The target is spermine/spermidine acetyltransferase.

Target sequence: MTIELRDVTMENYFDVLNLDVKEYQKQFIATNAISLAEAYVYTKNGDFVAPLAVYDNDVIIGFVMIAYDKKIGISSGNYLLFRFMIDKNFQNQGYFKPIMDKVLDYVRTAPAGLSNKLWLSYEPENEQARFCYLSYGFKETGEISENEVVAIYDLTIEK

Starting minibinder sequence: QQAEETPESVAAAEALIETLRGGADEEVKDGYRLVRVYDDDDPDDDYIHALFYKYDEENDRWVFVAIYKFEPEDAQ

Every structure and binding effect described here is a computational prediction, not a measurement.

## Trial 1

The binder substitutions L51N and F64Y are predicted to weaken binding greatly, and no reliable complex emerges. In the starting design, strand residue L51 lies against the target's helical E127, R130 and F131, while F64 on the next strand meets the target's R130 and L134. Asparagine probably covers this patch less well than leucine, though the hydroxyl added at 64 may also matter. The start remains the working design, which is replaced only when a trial improves on it.

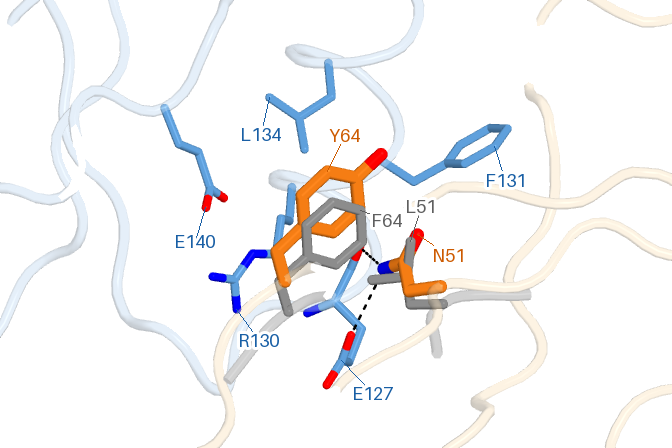
L51N and F64Y near target E127, R130, F131 and L134, with old side chains gray, new ones orange and target residues blue. The close-ups each come from a single predicted structure, whose polar contacts are dashed; a bond that most other predictions lack is treated as absent in the text.

## Trial 2

With R33H and L51Y, the design is a far poorer predicted binder and has no dependable pose. The binder's R33, on a strand, forms a salt bridge with target E127 that the shorter, mostly neutral histidine is unlikely to keep. Tyrosine may also be too bulky for the space L51 fills.

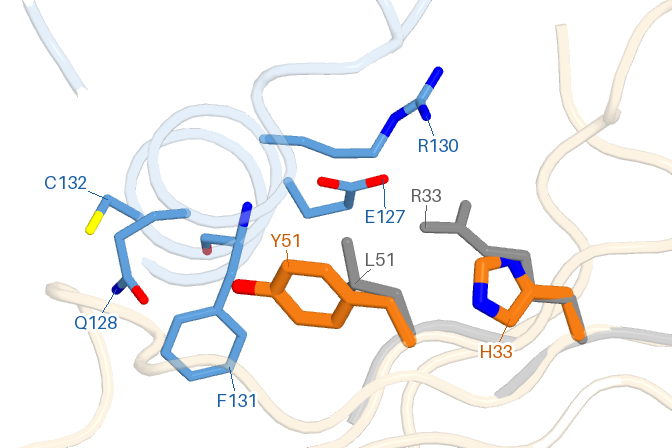
L51Y and R33H laid onto the earlier pose, near target E127, R130 and F131.

## Trial 3

D40Y and L51K are predicted to weaken binding severely, leaving the binder's placement uncertain. Its loop residue D40 hydrogen-bonds to the target backbone at N92 and from G94 to F96, a close fit that may not admit a large ring. Lysine at 51 also brings a positive charge near target R130.

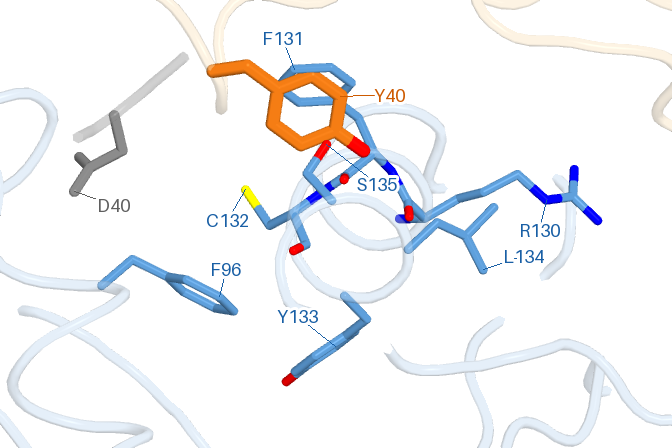
D40Y laid onto the earlier pose, near target F96, F131 and C132.

## Trial 4

E4P with Y38I gives a better predicted binder, and both substitutions enter the working design. Binder position 4 makes no steady target contact before or after, and loop position 38 keeps its backbone hydrogen bond to target Q128. Elsewhere, the binder's R61 gains a hydrogen bond to the backbone of target G142, while its F64 leaves target R130. Proline and isoleucine both restrict backbone motion and might steady their loops, but neither can be credited alone.

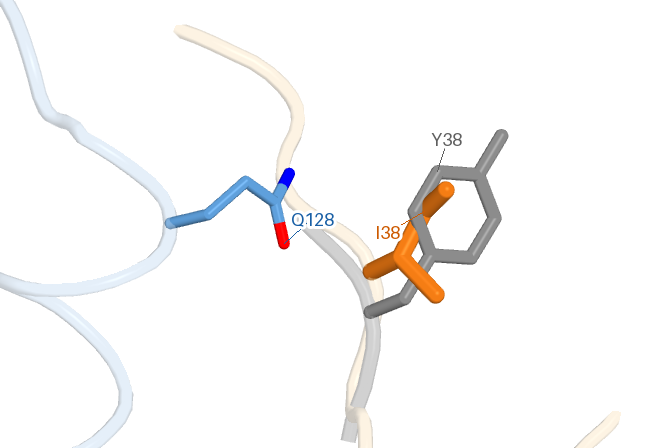
Y38I beside target Q128.

## Trial 5

The variant carrying R33L and D41L is predicted to bind much more weakly, with no convincing pose. Leucine at 33 cannot form the salt bridge to target E127. The binder's loop residue D41 rests on target G94 and F96 and hydrogen-bonds to the F96 backbone, an interaction that a leucine side chain cannot supply. Either loss could be responsible.

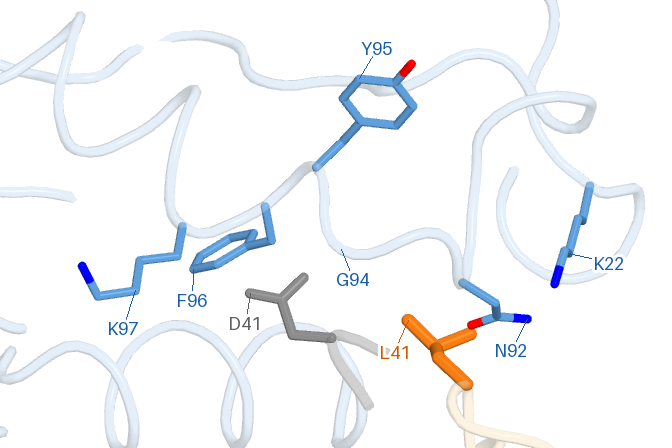
D41L laid onto the earlier pose, near target G94, Y95, F96 and K97.

## Trial 6

I38A and R61I together make a poorer predicted binder. Binder position 38 loses its backbone hydrogen bond to target Q128 and now only grazes it, while strand position 61 lets go of target G142. A new contact between binder D39 and target N92 does not compensate. Alanine has the same backbone groups as isoleucine, so the lost bond suggests that the loop has shifted.

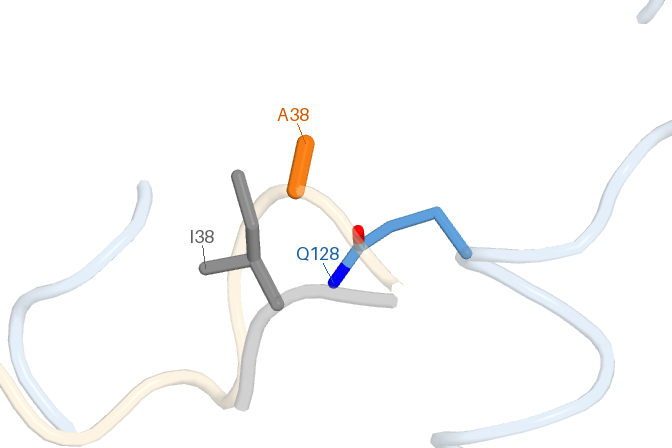
I38A beside target Q128.

## Trial 7

Introducing D40H and D41F is predicted to weaken binding sharply, and the complex is no longer well defined. In the working design, these two binder aspartates hydrogen-bond to the target backbone at N92 and F96, respectively. Replacing both with rings removes the carboxylates and probably crowds a loop that sits close to the target's main chain.

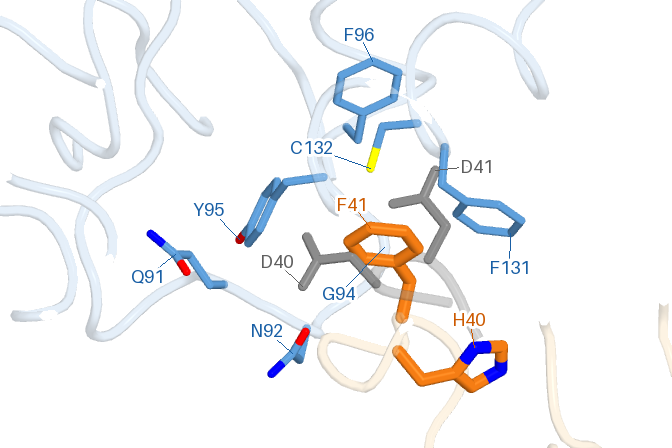
D41F and D40H laid onto the earlier pose, near target N92, G94 and F96.

## Trial 8

V37A with F64Y yields a much poorer predicted binder. The binder's V37, in a loop, spans target E127, Q128 and F131, whereas alanine reaches only F131. Tyrosine at 64 keeps phenylalanine's contact with target L134. The visible loss is thus at 37, suggesting that valine's branches fill useful space, although a cost from the tyrosine cannot be excluded.

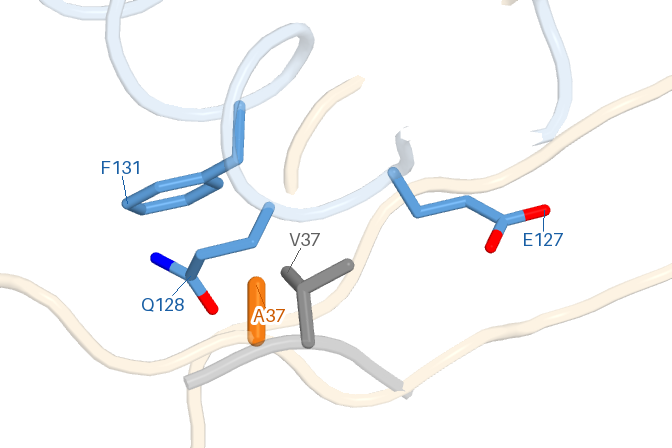
V37A with target E127, Q128 and F131.

## Trial 9

D39Q and F64S leave predicted binding essentially unchanged and are not carried forward. Binder loop position 39 rests on target F131 with either side chain. Serine at 64 gives up the contact with target L134 and hydrogen-bonds to target E140 instead. An aromatic ring therefore seems dispensable here, perhaps because the polar contact offsets the lost packing.

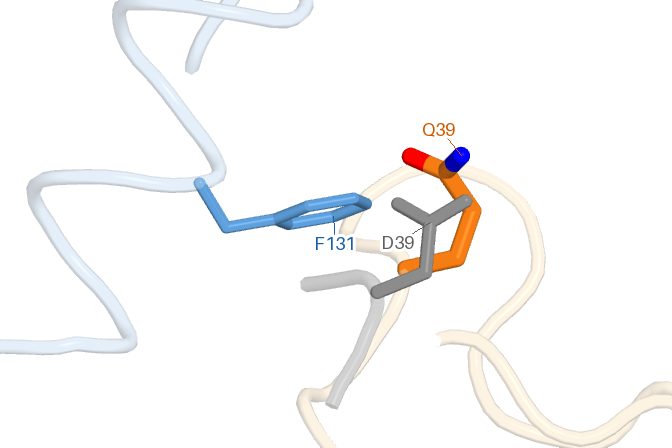
D39Q beside target F131.

## Trial 10

Pairing D40Y with F64H is predicted to weaken binding drastically, and no trustworthy pose is found. The substitutions replace the binder side chains that meet target N92 and L134, respectively. Since position 64 can accept serine, and each variant with a ring at 40 has fared badly, crowding by the tyrosine is the likelier cause.

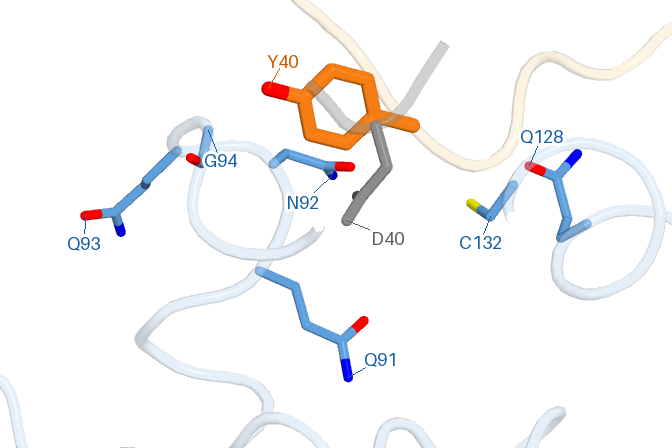
D40Y laid onto the earlier pose, near target N92, Q93 and G94.

## Trial 11

With D40P and H49N, the binder is predicted to bind more tightly, and this becomes the working design. Where D40 met target N92, P40 makes main-chain hydrogen bonds with target Q93 and G94 and nestles against target F96 and C132. Binder strand position 49 stays on target F131, while the bond from binder R61 to target G142 disappears. Compact, nonpolar proline plausibly suits this patch and holds the loop in shape, though asparagine may share the credit.

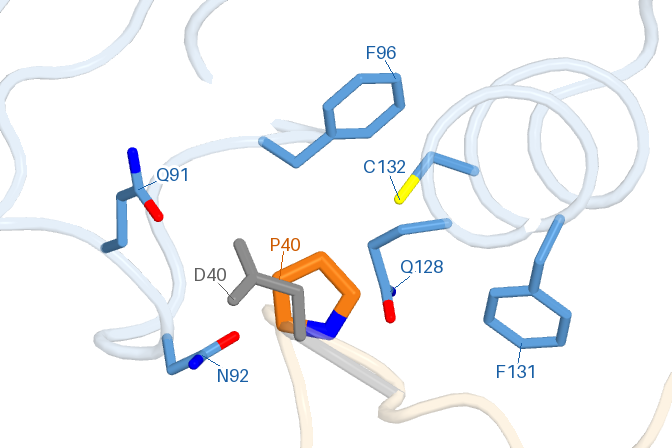
D40P among target N92, F96, F131 and C132.

## Trial 12

A far poorer predicted binder results from D41T and Y53W, with no settled position on the target. The binder's D41 now hydrogen-bonds to the backbone of target Y95, F96 and K97. These begin a helix, where exposed amide groups favor a carboxylate, and neutral threonine is probably a poor stand-in. Tryptophan on the strand at 53 also removes the hydroxyl from a binder residue that hydrogen-bonds to target R130.

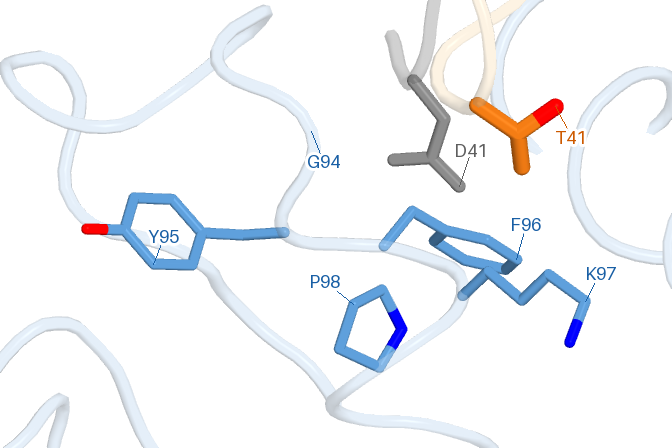
D41T laid onto the earlier pose, near target Y95, F96 and K97.

## Trial 13

D39N and P72A are predicted to strengthen binding, and both join the working design. Binder position 39 still lies on target F131, and loop position 72 has no lasting target contact in either form. Elsewhere, binder Q1 gains a main-chain hydrogen bond with target E140, and binder R61 settles against target I144. The binder's D41 stops packing against target K97, and its Y53 loses the hydrogen bond to target R130. The contacts at the substituted positions do not explain the gain.

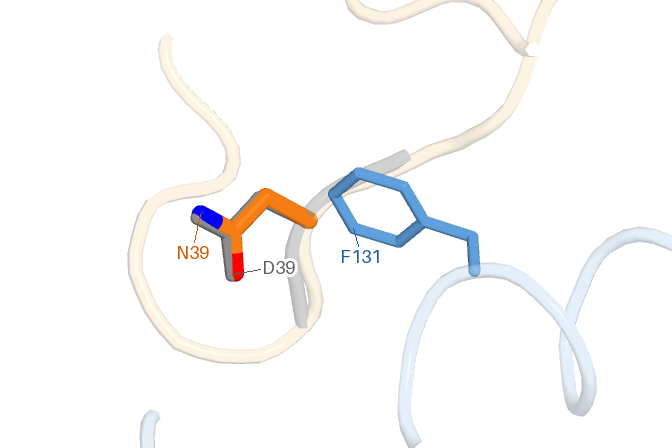
D39N beside target F131.

## Trial 14

The design with N49I and L51W is predicted to bind far more weakly and lacks a credible pose. Binder N49 and L51 share a strand and both touch target F131, with L51 also meeting target E127. Enlarging both side chains may push the strand away from the helix, so extra hydrophobic bulk need not help.

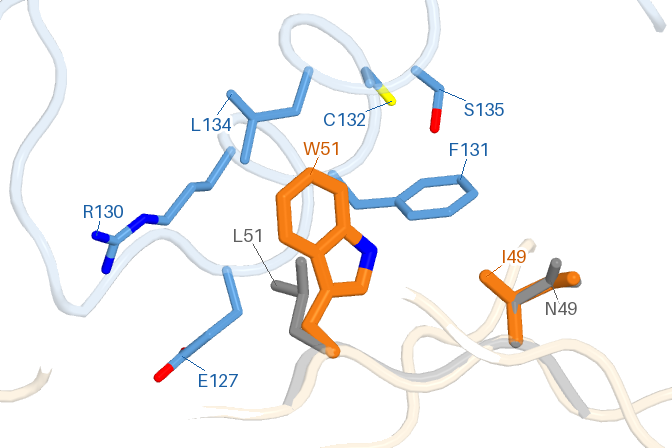
L51W and N49I laid onto the earlier pose, near target E127, R130 and F131.

## Trial 15

L51Y and F64Y produce a much poorer predicted binder whose placement is unresolved. The original binder residues cover target E127 and F131 from position 51 and target L134 from position 64. Smaller, charged and aromatic replacements for L51 have all accompanied large losses, which suggests a snug site suited to leucine, though each came with a second substitution.

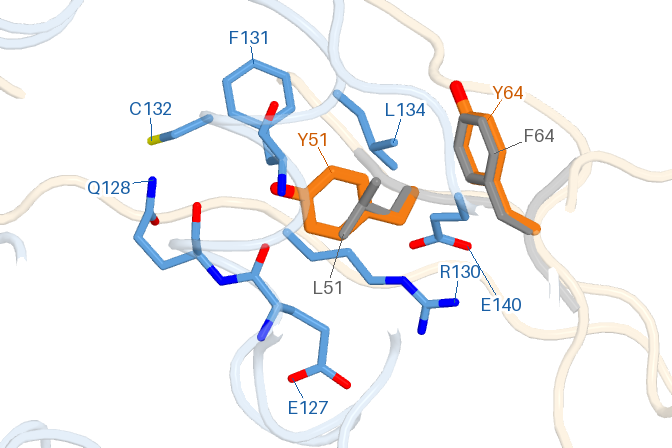
L51Y and F64Y laid onto the earlier pose, near target E127, F131 and L134.

## Trial 16

Combining I38M with Y53F is predicted to weaken binding substantially. Binder M38 keeps the backbone hydrogen bond to target Q128, and binder F53 still leans on target R130. The visible change is at binder P40, which trades target F96 for N92. Flexible methionine may support the loop less well than isoleucine, but the missing hydroxyl at 53 could also contribute.

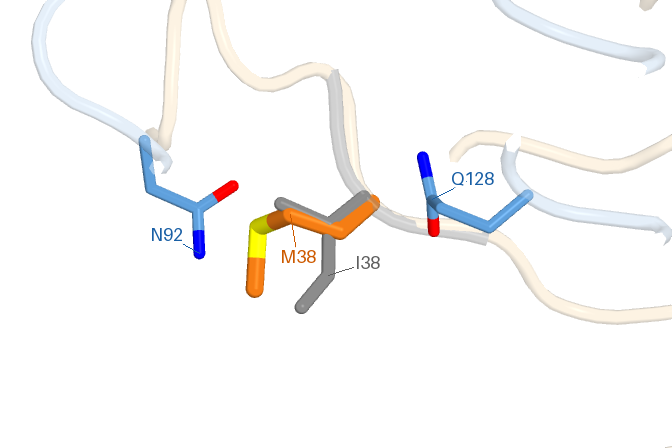
I38M with target N92 and Q128.

## Trial 17

With I38Y and K69R, the design is a far poorer predicted binder. Tyrosine at 38 keeps the backbone hydrogen bond to target Q128 and adds packing there, while binder strand position 69 has no steady target contact before or after. Binder P40 again moves from target F96 to N92, binder P43 leaves target N92, and binder Q1 loses its bond to target E140. The recurring shift suggests that isoleucine at 38 helps position the loop, although K69R is not tested separately.

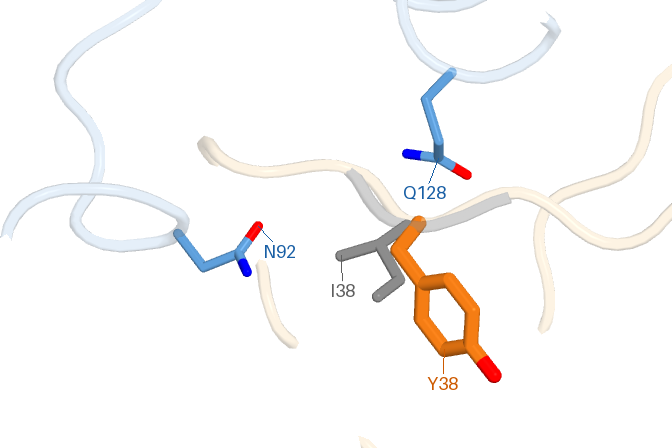
I38Y with target N92 and Q128.

## Trial 18

N39T and I67K are predicted to weaken binding heavily, and no clear pose remains. Binder N39 touches target F131, while strand residue I67 sits against target F131, L134 and S135. Position 39 has accepted several polar side chains, so a charged lysine on this largely hydrophobic patch is the more likely problem, though threonine's branching may also disturb the loop.

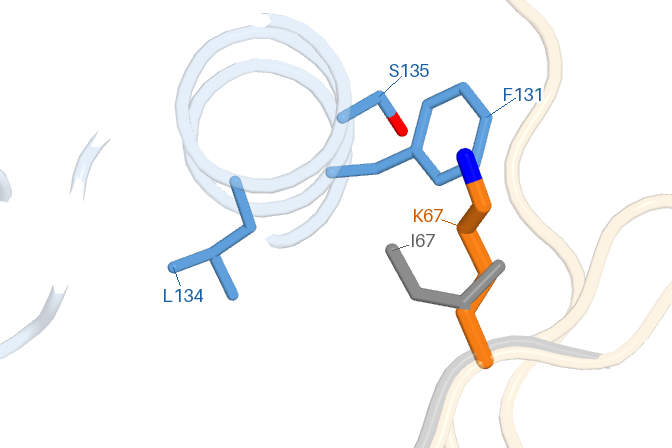
I67K laid onto the earlier pose, near target F131, L134 and S135.

## What the predictions favor

The best design is the one from trial 13, carrying E4P, Y38I, D39N, D40P, H49N and P72A. It is a far better predicted binder than the start, and its interface is modelled with confidence.

Final sequence: QQAPETPESVAAAEALIETLRGGADEEVKDGYRLVRVINPDDPDDDYINALFYKYDEENDRWVFVAIYKFEAEDAQ

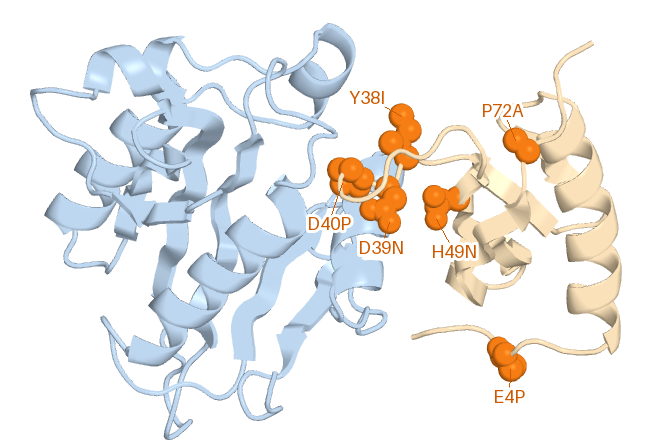
The final complex, with the target pale blue, the binder pale orange and side chains that differ from the start as orange spheres.

Along the target helix from E127 to S135, the predictions favor medium-sized aliphatic side chains: binder V37, L51 and I67, gathered around target F131. Polar residues suit binder positions 39 and 49 beside the same ring, and binder R33 supplies a positive charge for target E127. Binder position 64 appears more forgiving, accepting serine as well as phenylalanine.

Near target N92 to K97, the predictions favor a closely fitted binder loop. P40 lies against target F96 and C132, D41 offers a carboxylate to the start of the target helix, and I38 bonds through its backbone to target Q128 while apparently holding the loop in place.

They disfavor aromatic rings at binder positions 40 and 51, lysine at 51 or 67, trimming 37 to alanine, and replacing R33, I38 or D41. Because every trial pairs two substitutions, these preferences are inferences, best supported where a pattern recurs, as at 38, 40, 41 and 51.